# Minibinder variants against a DUF4242 domain-containing protein

A tryptophan on a strand of the target is the most distinctive residue of this site, which also takes in a helix and two proline-containing loops. The target is a DUF4242 domain-containing protein from Cyanobacteriota, possibly a single domain of the full protein.

Target sequence: MSLAIVETLADSPLTPESPTDTNLRVLACLAERNVTWRYSLLSRDRLRAICTFDAPDIESVRESYRKGGGIFSRIWAGELIQPQDIQPRRNPSMLKVIESTYPPFEQEEWNKISSRTLSCYAHRGIEWVRSYLSLDRTRVICELNAPDTQSIREAQHQAGVSFDRVWSATIVKP

Starting minibinder, 69 residues: SRDGTPAIMEFTMTDPNRFDADEAARKLQAYLPGARLARANDHQAVFRDGDRTFVAWLYHGRLYIVLLD

Modelled complex:
């Protein structure tokens, strides 16, 4: 079993409380292929979602979305990274997601980027909860507790670390 | 569906927080007595009825059973 990430940008607000027929077909296709939905991060405008799965392989996830007619912008296999010394807890009122894309990087460069970024977060009361890193080291999704998205943008600017977007999130579970 | 079987069925579970493949089987078999469990885990189940495949899982406290084409 491996970790799979599906990123979705929807044309209209997603409604996890009232799933569409397409949503149900995708979930059924996933279940048929032994893929288990873990949880999703949903933006407050409900147009962006990041879904996490336990899957036998990434192709099972790709085929399920294709056969079910699901909408996605990216599907990738990932690795969970989290703080070693602090047991992370999501604070529902403070949960934020930051998305980043980089050229492929080596471990040393990743360590430098991470160290700069976390230092700037600490000064602003931003707590790192967990990250998902693509296996090719080009895509990172981070869960953060932060007072607002602007504090995260300011920390990224100070650290000199690029990112794609940051948004406030809610958790959707199966 | 071909014989009037809904493509998407929705039920309640005895425990709305825990998936039970045997309970899902009983609910499906009330409509389709020939349906057989093919695979299950703690979260989901796959059933066969002839050449038809149904998948069951618990979502937000409700049991969904969906016919795959």
């Amino acid at each position: 079993m491996s970790l799979a990430i599906v990123e979705t940008l929807a044309d209209s607000p997603l409604t996890p409380e009232s799933p569409t027929d397409t949503n149900l077909r995708v979930l059924a296709c996933l279940a048929e292929r032994n893929v288990t939905w873990r949880y999703s991060l949903l933006s407050r405008d409900r147009l962006r979602a990041i879904c996490t799965f336990d899957a036998p392989d990434i192709e099972s996830v790709r085929e399920s979305y294709r056969k079910g007619g699901g909408i996605f912008s990216r599907i990738w296999a990932g690795e969970l990274i989290q703080p070693q010394d602090i047991q992370p807890r999501r604070n529902p009122s403070m949960l934020k997601v930051i998305e980043s894309t980089y050229p492929p990087f080596e471990q040393e460069e990743w360590n430098k980027i991470s160290s700069r970024t976390l230092s700037c977060y600490a000064h602003r009361g931003i707590e790192w909860v967990r990250s998902y890193l693509s296996l090719d080291r080009t895509r990172v999704i981070c869960e953060l507790n932060a007072p607002d998205t602007q504090s995260i943008r300011e920390a990224q600017h100070q650290a000199g670390v690029s990112f794609d977007r940051v948004w406030s999130a809610t958790i959707v579970k199966p | 569906s071909r014989d009037g079987t809904p493509a998407i069925m929705e039920f309640t579970m005895t425990d709305p927080n825990r998936f039970d493949a045997d309970e899902a089987a009983r609910k499906l078999q009330a409509y389709l007595p020939g349906a057989r469990l093919a695979r299950a885990n703690d979260h989901q189940a796959v059933f066969r009825d002839g050449d038809r495949t149904f998948v069951a899982w618990l979502y937000h406290g409700r049991l969904y059973i969906v016919l795959l084409d």

The binder lays its strands against the target helix around Leu24, Ala28 and Glu32, and reaches across to the target's Trp37. All structures and binding effects here are computed, and none of these binders has been made or assayed. Each candidate carries one change to the baseline, meaning the best design so far.

1. Val46Leu enlarges a residue on the binder's third strand that only grazes target Ala31 and Glu32. The change is predicted to be neutral and is not kept. Leucine rests against Glu32, while binder Arg39 loses its hydrogen bond to the Ala31 backbone, so the gain and loss may cancel.

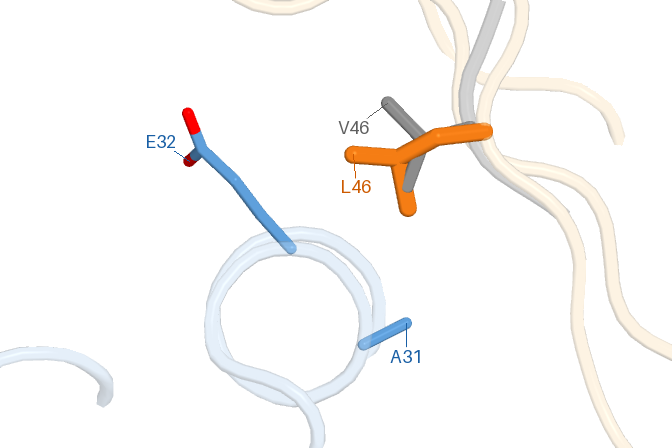
Val46Leu is shown with the old side chain in gray, the new one in orange, and target Ala31 and Glu32 in blue. Here and below, any dashes link polar atoms that lie close in one sampled model; the text counts only contacts that most of the models share.

2. His60Asn replaces a binder loop residue that hydrogen-bonds to the backbone of target Lys173. The candidate ties with the baseline in silico, so histidine stays. Asparagine bonds to the backbone of target Glu17 instead, apparently an even exchange.

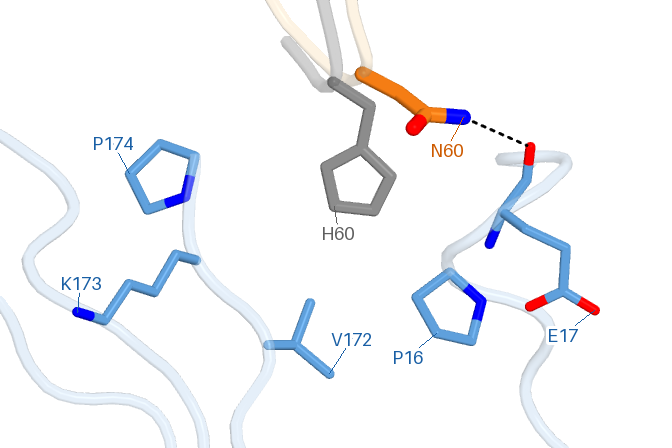
His60Asn is shown among target Pro16, Glu17, Lys173 and Pro174.

3. Val55Arg alters the binder's fourth strand, where valine sits against target Ala28, Ala31 and Glu32. The result is a poorer predicted binder and is set aside. Arginine cannot be placed reliably in the model; a long, charged side chain probably fits badly against these small alanines.

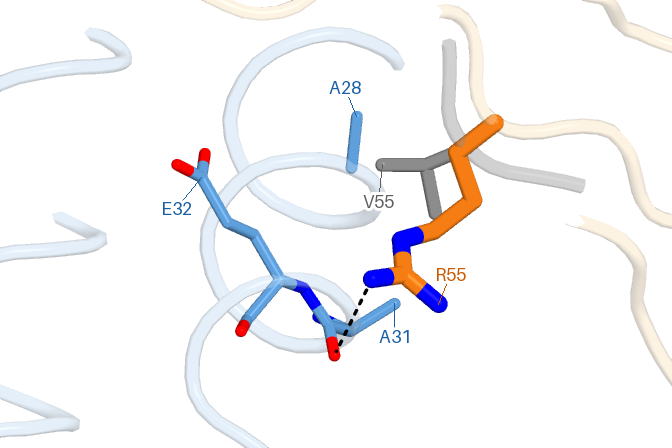
Val55Arg is shown with target Ala28, Ala31 and Glu32.

4. Arg39Lys swaps positive side chains on the binder's second strand, where arginine hydrogen-bonds to the backbone of target Ala31 and Glu32. The predicted effect is neutral, and the baseline stands. Lysine retains only the Glu32 bond, and binder Tyr59 stops packing against target Pro16. The lost contacts seem to matter little.

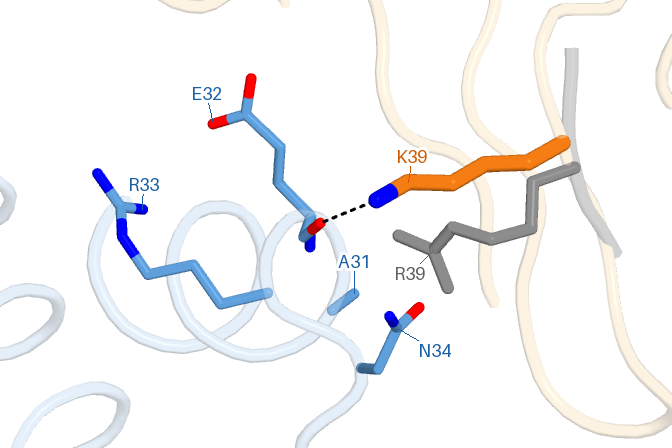
Arg39Lys appears beside target Ala31, Glu32, Arg33 and Asn34.

5. Tyr59Lys replaces a fourth-strand tyrosine that hydrogen-bonds to the backbone of target Pro16 and lies against target Pro16, Pro19, Trp37 and Pro174. This candidate underperforms in silico and is dropped. The lysine's position is uncertain, but a flexible, charged chain is plausibly a poor substitute for an aromatic ring among prolines and tryptophan.

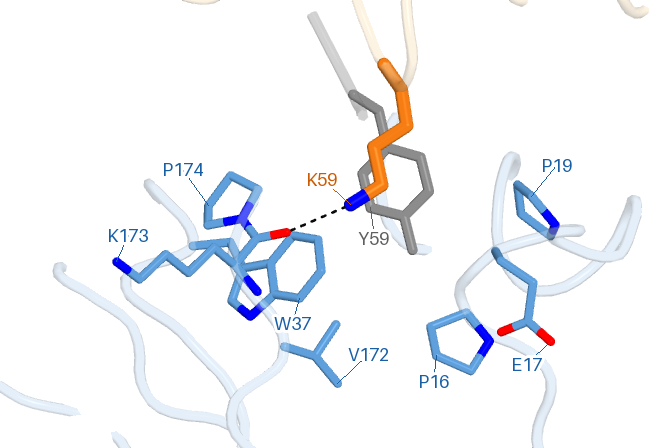
Tyr59Lys is shown among target Pro16, Pro19, Trp37 and Pro174.

6. Gln44Ala shortens a third-strand residue that contacts target Ala31 and hydrogen-bonds to the backbone of target Val35. The change is predicted to be strongly beneficial and enters the baseline. Alanine only brushes Ala31. Binder Tyr59 gains packing with target Leu27 and loses it with Pro16 and Pro174, while binder Arg39 gives up its Ala31 bond. These contacts do not readily explain so large a gain, though removing bulk may let the sheet settle more comfortably against the helix.

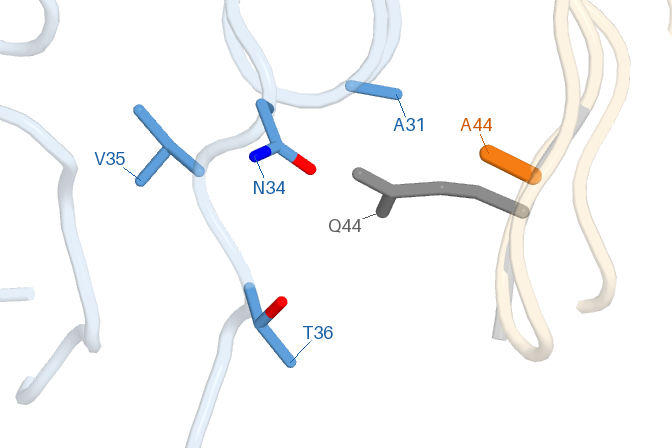
Gln44Ala is shown with target Ala31, Asn34, Val35 and Thr36.

7. Arg39His replaces the second-strand arginine, which now hydrogen-bonds only to the backbone of target Glu32. It is predicted to be deleterious, so arginine remains. Histidine makes only faint contact with Glu32, and probably lacks the reach that lets arginine and lysine form the bond.

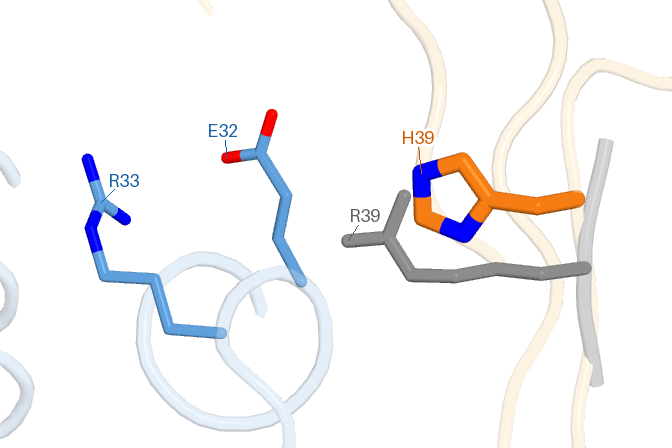
Arg39His appears beside target Glu32 and Arg33.

8. Leu68Lys changes a loop residue near the binder's C-terminus that rests on target Ala28, Cys29 and Glu32. The candidate is a far poorer predicted binder and is discarded. Lysine still touches Glu32 and forms a salt bridge with it, but leaves Ala28 and Cys29 and comes close to the positive charge of target Arg33. Lost nonpolar packing and charge repulsion likely outweigh the salt bridge.

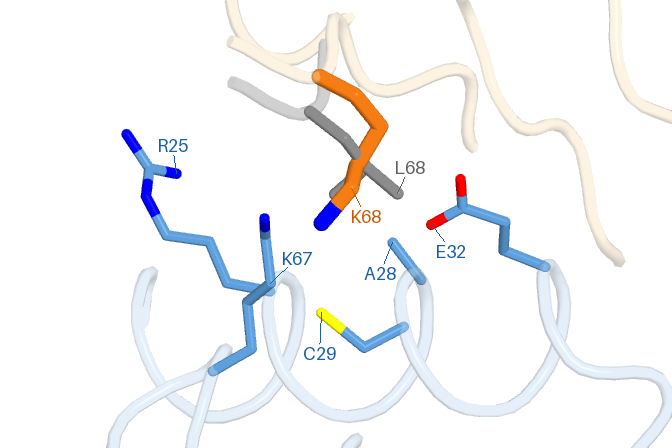
Leu68Lys is shown with target Arg25, Ala28, Cys29 and Glu32.

9. Ile8Thr alters the binder's first strand, where isoleucine lies against target Asp21 and Leu24. In silico it underperforms, and isoleucine is retained. Threonine hardly reaches either residue, suggesting that it is too short and polar to cover this end of the helix.

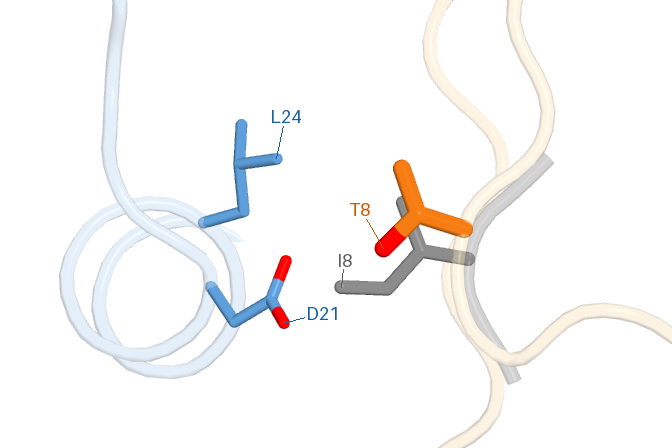
Ile8Thr appears beside target Asp21 and Leu24.

10. Val66Glu puts an acid on the binder's fifth strand, where valine contacts target Ala28. The change is predicted to be severely deleterious and is not kept. The model offers no dependable placement for glutamate. Burying a charge against alanine, with no partner to replace the surrounding water, is a likely cost.

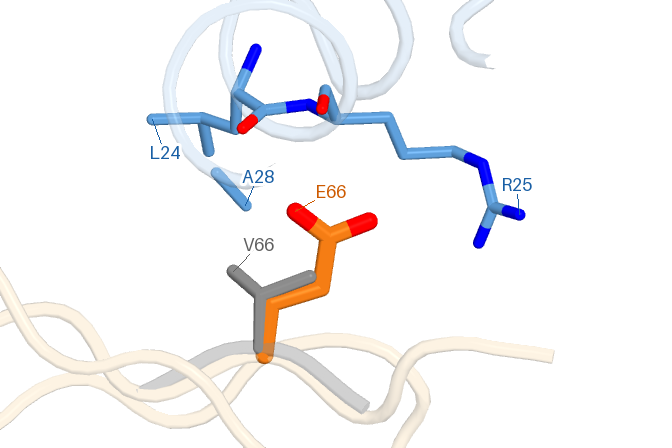
Val66Glu is laid onto the earlier design's pose, with target Leu24, Arg25 and Ala28.

11. Tyr64Phe removes the hydroxyl from a fifth-strand ring that leans on target Leu24. The candidate outperforms the baseline in silico and replaces it. Phenylalanine makes the same contact, so the contacts alone give no explanation; a less polar ring may simply suit the leucine better.

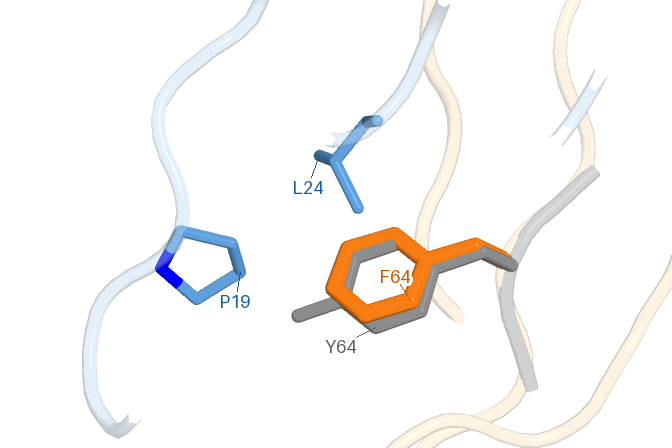
Tyr64Phe is shown with target Pro19 and Leu24.

12. His60Gln changes the binder's loop histidine, which in this baseline bonds to the backbone of target Lys173 and also touches Pro174. This gives a better predicted binder, and the change is carried forward. Glutamine keeps the hydrogen bond without the Pro174 packing. Its flexible amide may make that bond with better geometry, although the contacts do not establish this.

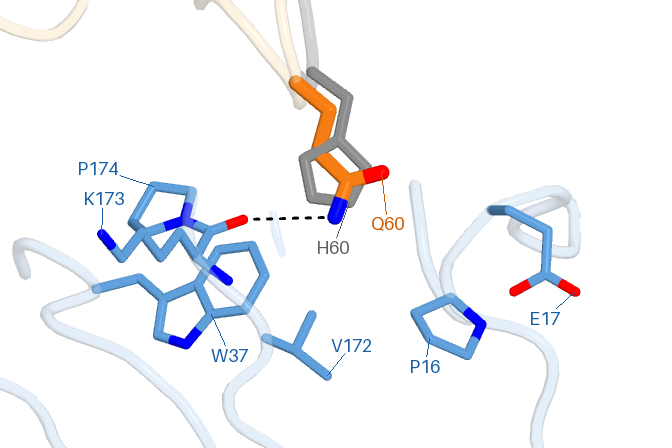
His60Gln is shown among target Pro16, Glu17, Trp37, Lys173 and Pro174.

13. Gln60Trp puts a large ring in place of that glutamine, whose contact is the bond to the target's Lys173 backbone. The predicted effect is deleterious, so glutamine stays. Tryptophan preserves the bond and adds packing against target Pro16, Glu17 and Val172. The extra contacts do not account for the decline, but the ring may be awkward to accommodate between the target's loops.

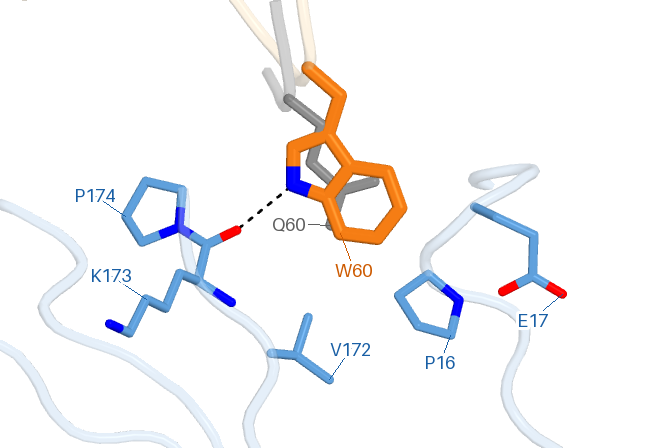
Gln60Trp is shown among target Pro16, Glu17, Val172 and Lys173.

14. Asn41Ser shortens a second-strand residue that just skims target Asn34. Predicted binding is essentially unchanged, and asparagine is retained. Serine has no consistent contact with the target, which suggests a peripheral position.

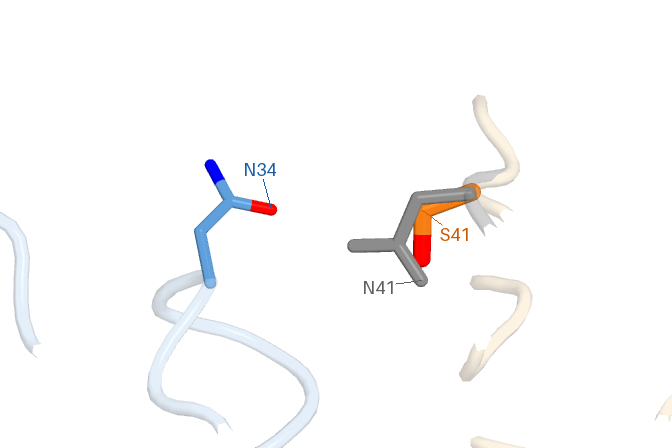
Asn41Ser appears beside target Asn34.

15. Gln60Ile substitutes a branched, nonpolar side chain for the loop glutamine bonded to the target's Lys173 backbone. It is predicted to be neutral, leaving the baseline as it is. Isoleucine loses the bond and packs against target Trp37 and Pro174, which may compensate.

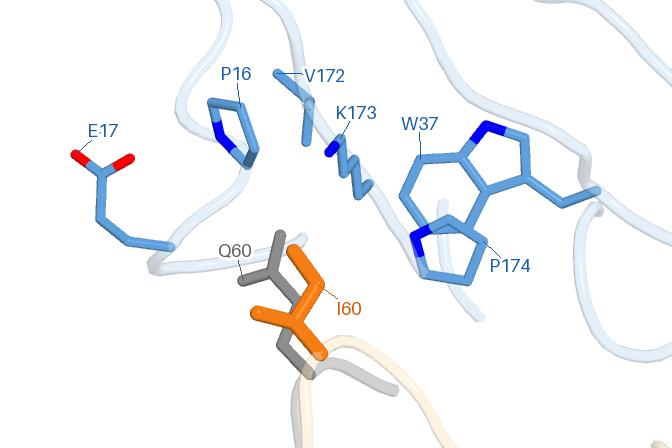
Gln60Ile is shown with target Trp37, Val172, Lys173 and Pro174.

The best design overall is Gln44Ala/His60Gln/Tyr64Phe. It is a far better predicted binder than the starting design, and its interface is modelled with confidence.

Final sequence: SRDGTPAIMEFTMTDPNRFDADEAARKLQAYLPGARLARANDHAAVFRDGDRTFVAWLYQGRLFIVLLD

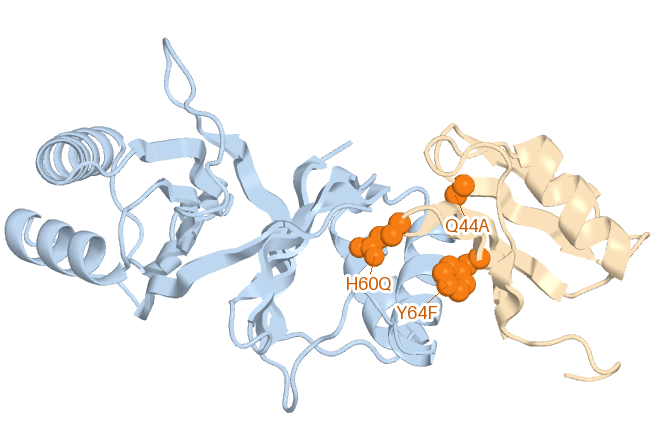
The whole final complex is shown with the target in pale blue, the binder in pale orange, and side chains that differ from the start as orange spheres.

Against this target, the predictions favor a nonpolar face over the helix. Binder Ile8, Trp57 and Phe64 cover target Leu24, while binder Val55, Trp57, Val66 and Leu68 surround target Ala28. Trp57 is never varied, so its role is inferred from contacts alone. Beside this face, binder Tyr59 sets an aromatic ring against target Pro19, Leu27 and Trp37 and hydrogen-bonds to the Pro16 backbone.

Around the rim, the predictions favor side chains long enough to bond to the target's backbone: arginine or lysine at binder position 39 for Glu32, and glutamine at position 60 for Lys173, although isoleucine does about as well there, apparently through packing. Alanine is strongly preferred to glutamine at binder position 44, and positions 41 and 46 tolerate the conservative changes tried. The choices to avoid in the binder are charged residues at 55, 59, 66 and 68, even where a salt bridge forms, along with a small polar residue at 8, histidine at 39 and tryptophan at 60.